Target, an actinomycete restriction endonuclease or one domain of it: MRPNTHTVLYDPHGYFGAELPLDRVPYERLITAVLSWTDPATLPPHDYEQIALQLTGHARAVATDVRHHTDLLDDKSGPRALAEIILAEAQRRLDASHKGTLACVQNRARLVRALYERLDRLQPAPGDRTA

Starting nanobody, numbered sequentially along the chain: QVQLVESGGGLVQAGGSLRLSCAASGFTDNVNLTHWYRQAPGKEREWVAAIANVDDKTHYADSVKGRFTISRDNAKNTVYLQMNSLKPEDTAVYYCNVVAILDDMELPTYWGQGTQVTVSS

This is the structural model for those sequences.
């Protein structure tokens, strides 16, 4: 029985992340930091696992937003087809077991970044104004 | 160096058929989506069809569904567009477009130079 960490980490659908709609800036800072790391020994595996789980939950929340905007696109269009293959690939990667490694954390970070880039292309977000 | 080369365009009577090819070179084995687009003079570029390399799932614009078939030959790194029952409205330059999903989630996009299809009435 290992309830404390299991309970905290059991958000495979991103329910808590979905309740934090303007959460983007802290995650972009985390992504920037994670992608700057080069030494796998920077953190122990347990800490990498925690970060991977947080990024997984956030990626699922962003993917939900991308899905909502994708569903508004003409279902017979190139942009719809592209968004759907991106979402399918993201789902495959998020459903794979994550590991407590720097490589896994960095792959999750890149996935979150790619999903935000897709979301921005599907809507005229405030980020377009500050580019 | 990634390149896409379209071929198979030409002049054909209404009701006829053509098969376009999009030959890819320089690609690595990544998930990708290949599109065909077309652009008639004075009109905006129009999406026509797409095929994913992971599961060969196909997508068609309503204007071509039932007449056009997109397919791929993995061994030749080539995507085809079989165009049957051609109409004068299908006259356009046809472009191949590929979006790849790299391991690092970069999404490079490549375009061919286009091939002319002309359907006479």
């Amino acid at each position: 029985m290992r309830p404390n960490t299991h309970t905290v980490l059991y958000d495979p659908h991103g329910y808590f992340g979905a309740e934090l709609p303007l959460d983007r800036v802290p995650y972009e800072r985390l992504i920037t930091a994670v992608l700057s790391w080069t030494d796998p020994a920077t953190l122990p595996p347990h800490d990498y696992e925690q970060i991977a789980l947080q990024l997984t939950g956030h990626a699922r929340a962003v993917a939900t937003d991308v899905r909502h905007h994708t569903d508004l696109l003409d279902d017979k269009s190139g942009p719809r087809a592209l968004a759907e293959i991106i979402l399918a690939e993201a789902q495959r990667r998020l459903d794979a077991s994550h590991k407590g490694t720097l490589a896994c954390v960095q792959n999750r970070a890149r996935l979150v970044r790619a999903l935000y880039e897709r979301l921005d292309r599907l809507q005229p977000a405030p980020g377009d104004r500050t580019a | 160096q990634v390149q896409l080369v379209e071929s198979g365009g030409g002049l054909v009577q209404a009701g006829g058929s053509l098969r376009l090819s999009c030959a890819a070179s320089g690609f690595t084995d990544n998930v990708n989506l290949t599109h065909w687009y077309r652009q008639a003079p004075g009109k905006e570029r129009e999406w026509v069809a797409a095929i994913a390399n992971v599961d060969d799932k196909t997508h068609y614009a309503d204007s071509v569904k039932g007449r056009f078939t997109i397919s791929r030959d993995n061994a030749k790194n080539t995507v085809y567009l079989q165009m049957n029952s051609l109409k004068p409205e299908d006259t356009a330059v046809y472009y191949c477009n590929v979006v790849a999903i790299l391991d690092d989630m970069e999404l490079p996009t490549y375009w061919g130079q286009g091939t002319q299809v002309t359907v006479s009435s």

The site is mostly helical. Target Ala81, Leu82, Ile85 and Ile86 form a nonpolar patch, with the Lys76–Ser77 loop to one side and Arg93 and Arg110 to the other. The nanobody meets it with all three CDR loops and part of its framework. Every structure and outcome here is inferred from computer modelling, and none is measured. Each mutant is built from and compared with the reference, the best design so far.

Is predicted binding preserved, improved or reduced following V99E?

Result: Reduced. Binder Val99, in CDR3, rests against target Leu82. Glutamate keeps that contact and adds a salt bridge to target Arg121, while binder Leu107 replaces Met105 against target Ala114. Putting a charge beside a leucine may cost more than the bridge repays.

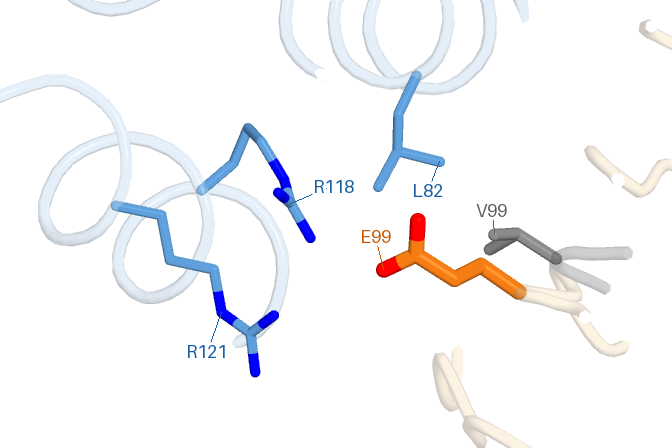
V99E with target Leu82, Arg118 and Arg121; in close-ups the old side chain is gray, the new one orange and the target's residues blue. In every panel, a dashed line is a polar contact in that particular model; only those that persist from model to model count as bonds in the text.

Is the D104G mutant predicted to strengthen or weaken binding?

Result: Predicted to weaken it greatly. Binder Asp104, in CDR3, only grazes target Arg110, yet with glycine there is no reliable docking. So light a contact does not explain the loss. Aspartate may shape the loop or complement the nearby arginines.

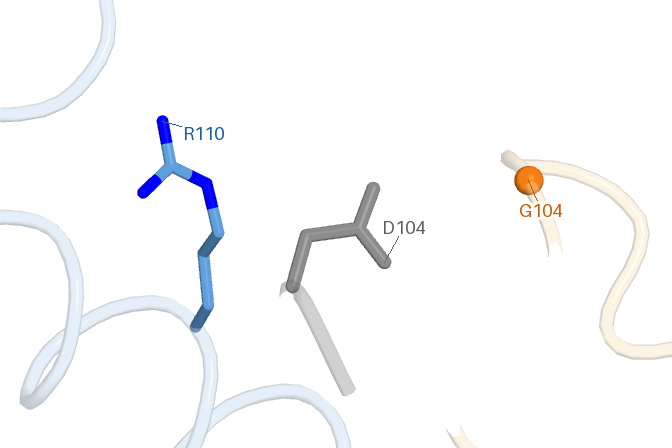
D104G laid onto the reference pose, with target Arg110.

L33F+D104N: keep or toss?

Result: Toss; predicted binding worsens sharply. Binder Leu33, in CDR1, sits against target Ala81, Leu82 and Ile85, and the mutant finds no dependable placement. Phenylalanine may crowd that patch, and asparagine removes the charge at binder position 104. Either could be responsible.

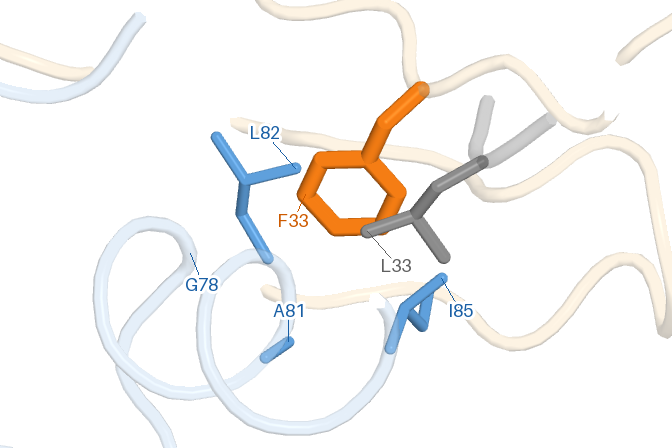
L33F with target Gly78, Ala81, Leu82 and Ile85.

Is I101W+D104L expected to bind less well than the reference?

Result: Yes, far less well. Binder Ile101, in CDR3, lies across target Ile85, Ile86 and Glu89, whereas the mutant's position is uncertain. Tryptophan may be too large, but Asp104 is lost too, so the blame cannot be assigned.

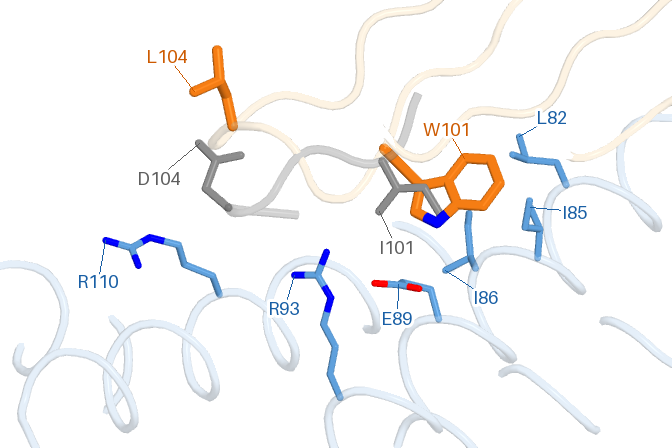
I101W+D104L laid onto the reference pose, with target Leu82, Ile85, Ile86, Glu89, Arg93 and Arg110.

Does L33K undermine the reference's predicted binding?

Result: Yes, severely, and no convincing complex forms. This swap isolates binder position 33. Lysine brings a charge to where leucine covers target Ala81, Leu82 and Ile85, which likely cannot compensate it for the water it sheds.

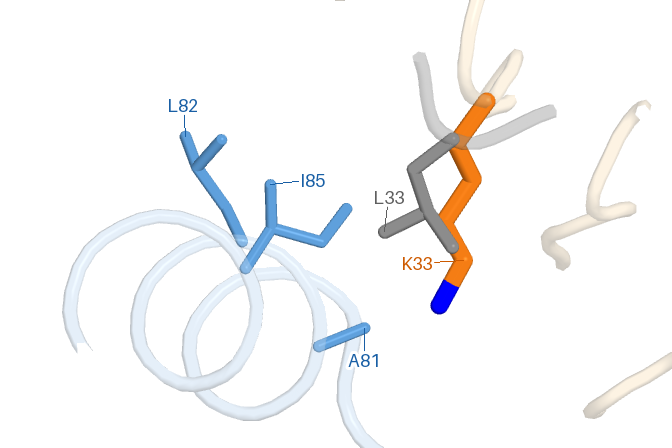
L33K with target Ala81, Leu82 and Ile85.

Any binding benefit from A100L?

Result: Yes, a predicted benefit, and this mutant becomes the reference. Neither alanine nor leucine at this CDR3 position touches the target consistently, but binder Lys57 gains a salt bridge with target Glu84. The effect appears indirect, perhaps through the larger side chain bracing the loops.

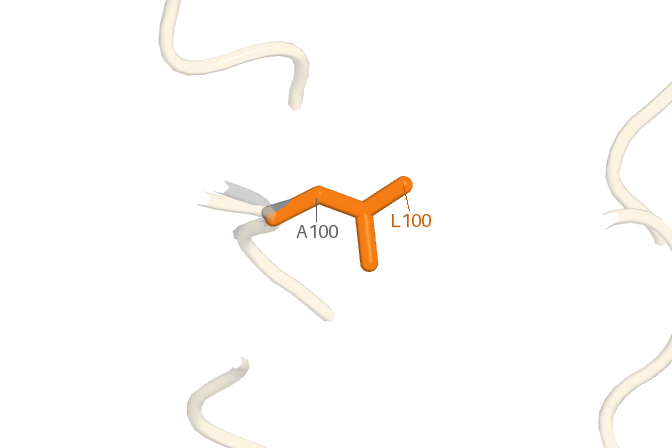
A100L, with no target residue near enough to draw.

Is modelled binding preserved, improved or reduced following D103G+D104L?

Result: Greatly reduced. The backbone of binder Asp103, in CDR3, hydrogen-bonds to target Arg93, but the mutant has no trustworthy pose. Glycine could loosen the loop, though losing Asp104 may be enough by itself.

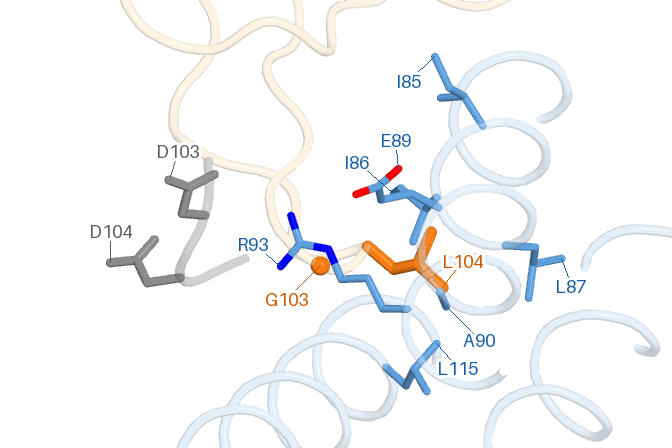
D103G+D104L laid onto the reference pose, with target Ile85, Ile86, Glu89, Ala90 and Arg93 among the residues drawn.

Is the E106D mutant predicted to strengthen or weaken binding?

Result: Neither; predicted binding stays about the same. Binder Glu106, in CDR3, brushes target Arg113, and the shorter aspartate makes no lasting contact. That touch seems to matter little, and the reference keeps glutamate.

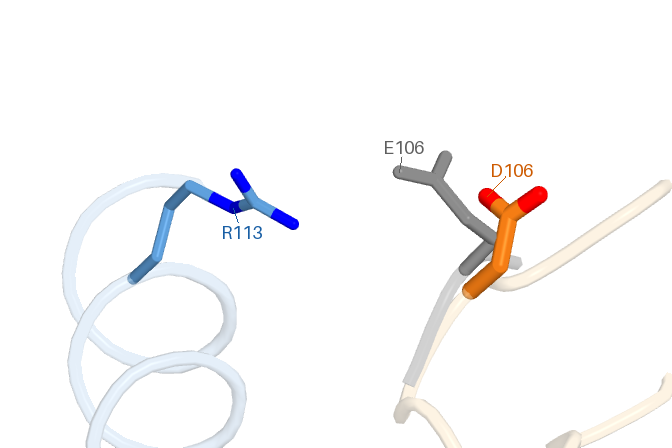
E106D with target Arg113.

D103S: keep or toss?

Result: Toss; computed binding worsens. Serine retains the backbone hydrogen bond to target Arg93, so the contacts do not account for the drop. A small, neutral side chain may simply offer the neighboring arginines less than aspartate does.

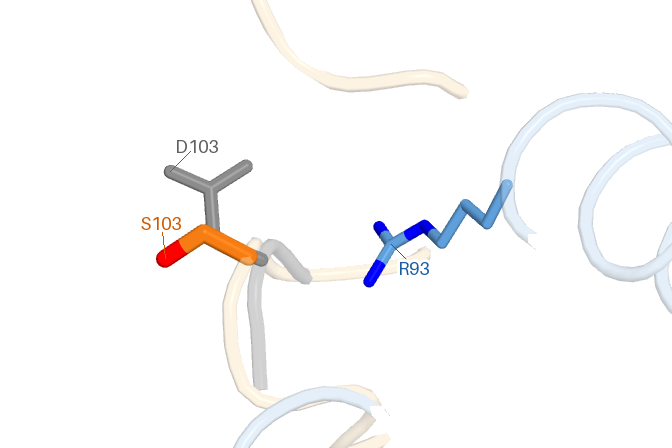
D103S with target Arg93.

Is I101Y predicted to bind less well than the reference?

Result: Yes, much less well. With tyrosine the nanobody no longer docks reliably, even though its Asp104 is intact. Target Ile85, Ile86 and Glu89 probably accommodate a compact isoleucine better than a broad ring, which also fits the tryptophan mutant.

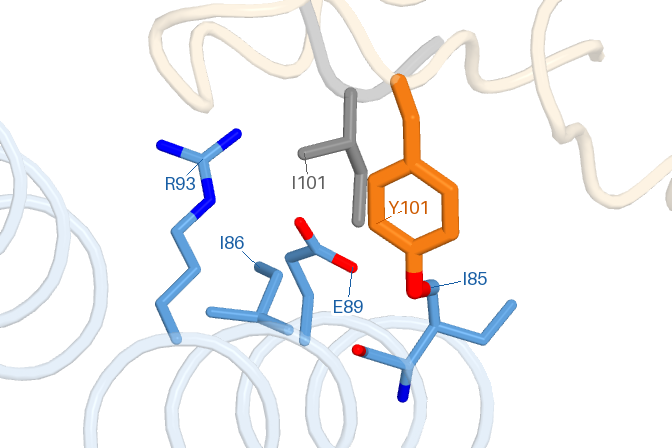
I101Y with target Ile85, Ile86, Glu89 and Arg93.

Does V54P undermine the reference's modelled binding?

Result: No, it builds on it, and this mutant becomes the reference. In CDR2, valine skims target Ile85, while proline skims target Arg92. Binder Val31 loses contact with target Ile85, and binder Ile101 with target Ile86. These changes do not explain a gain; proline may stiffen the loop in a useful shape.

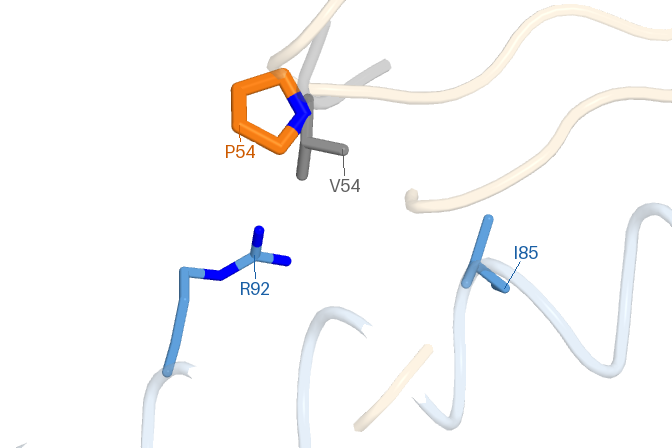
V54P with target Ile85 and Arg92.

Any binding benefit from N30R?

Result: No predicted benefit, and no harm. Neither asparagine nor arginine at this CDR1 position engages the target steadily, so the added charge probably has little to act on. The reference keeps Asn30.

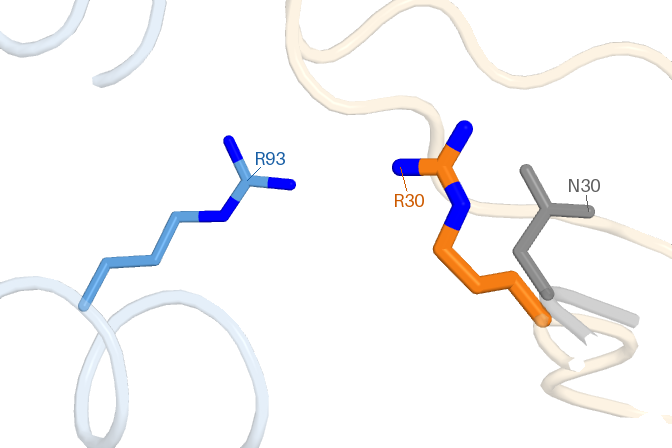
N30R with target Arg93.

Is predicted binding preserved, improved or reduced following D103W+P108A?

Result: Improved, and both swaps enter the reference. Binder Trp103 keeps the backbone bond to target Arg93 and adds packing against target Arg110, a natural partner for an aromatic ring. Binder position 108, also in CDR3, has no regular contact before or after. Binder Ile101 regains target Ile86 and binder Leu107 reaches target Leu82, although binder Glu106 nears the like-charged target Glu117. The ring may help, or removing proline may let the loop settle; the two are not tested separately.

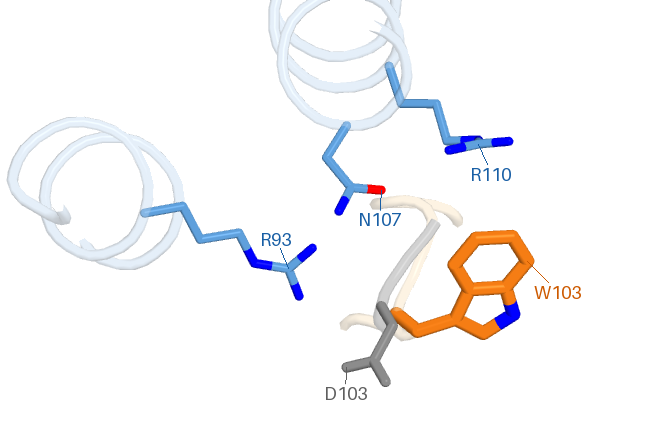
D103W with target Arg93, Asn107 and Arg110.

Is the A52V mutant predicted to strengthen or weaken binding?

Result: Predicted to weaken it. Binder Ala52, in CDR2, only just reaches target Ile85, and valine presses on it more fully. More contact need not mean a better fit: the branched side chain may crowd its surroundings.

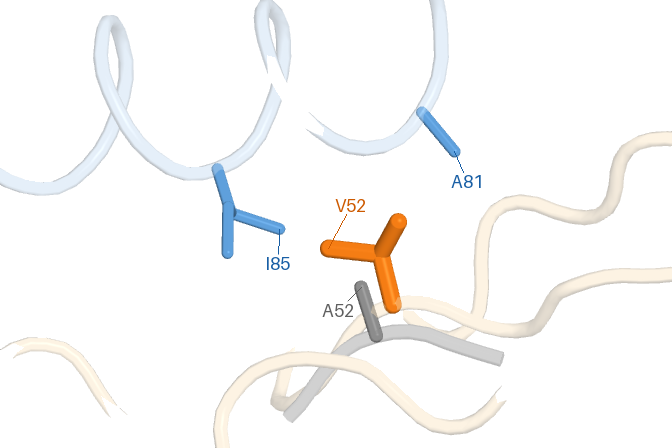
A52V with target Ala81 and Ile85.

L102T: keep or toss?

Result: Toss; expected binding worsens. This CDR3 position keeps its backbone hydrogen bond to target Arg93, and binder His59 even gains one to the backbone of target Asp75. The contacts leave the loss unexplained, though leucine may support the loop better than the smaller, polar threonine.

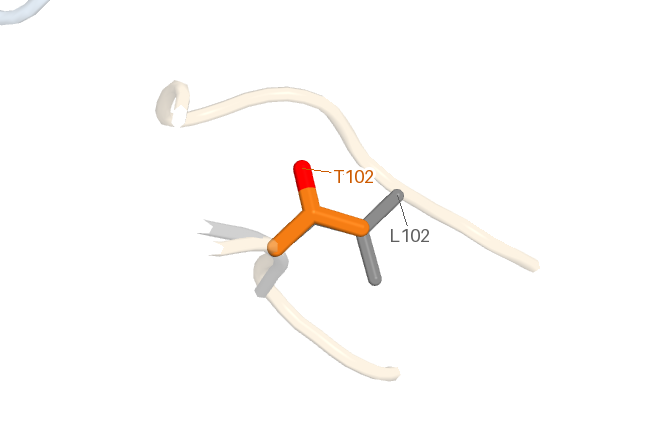
L102T, with no target residue within drawing range.

Is L33E+D104P expected to bind less well than the reference?

Result: Yes, far less well, with no credible docking. Glutamate brings a charge to target Ala81, Leu82 and Ile85, while proline constrains the backbone and replaces an aspartate that lightly touches target Arg93 and Arg110. Both positions are sensitive to single swaps, so either could be the cause.

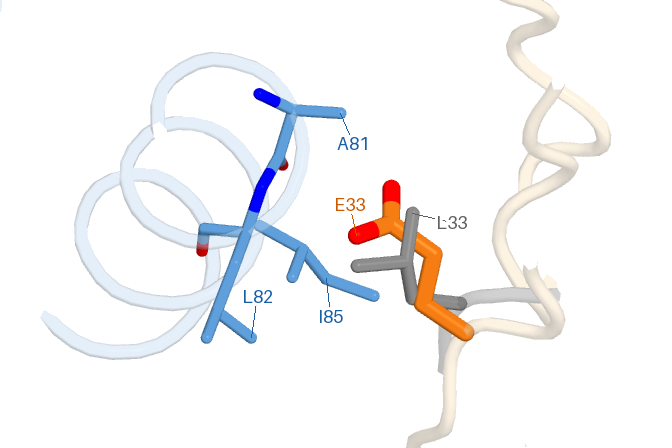
L33E with target Ala81, Leu82 and Ile85.

The best design carries V54P+A100L+D103W+P108A. It has a confidently modelled interface and is predicted to bind far better than the start.

Final sequence: QVQLVESGGGLVQAGGSLRLSCAASGFTDNVNLTHWYRQAPGKEREWVAAIANPDDKTHYADSVKGRFTISRDNAKNTVYLQMNSLKPEDTAVYYCNVVLILWDMELATYWGQGTQVTVSS

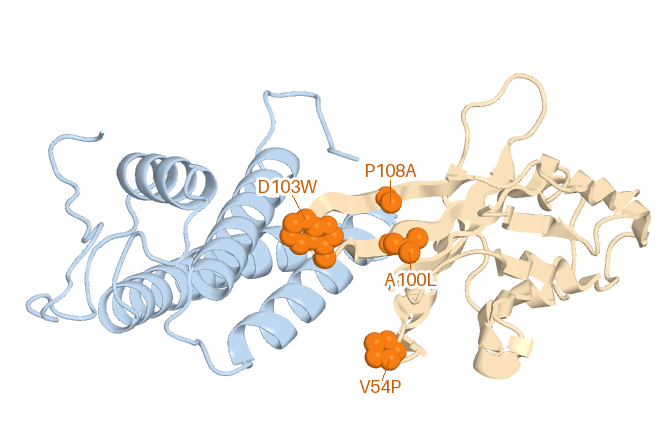
The final complex, with the target pale blue, the binder pale orange and side chains that differ from the start as orange spheres.

The predictions favor medium-sized aliphatic side chains on the target's nonpolar patch: binder Leu33 on Ala81, Leu82 and Ile85, binder Ile101 on Ile85 and Ile86, and binder Leu107 on Leu82 and Ile86. In CDR3, the backbone of Leu102 and Trp103 holds target Arg93, the tryptophan lies against target Arg110, and Met105 covers target Leu111 and Ala114. Around this core, binder Trp47 meets target Lys76 to Gly78, binder Lys57 and His59 pair with target Glu84, and binder Asp62 pairs with target Lys76, though none of these is swapped directly.

The predictions also favor binder residues with little direct contact: Asp104 above all, along with Pro54, Leu100 and, alongside Trp103, Ala108. They argue against charge at binder positions 33 and 99, aromatic bulk at 101, a larger side chain at 52, small polar residues at 102 and 103, and giving up the aspartate at 104.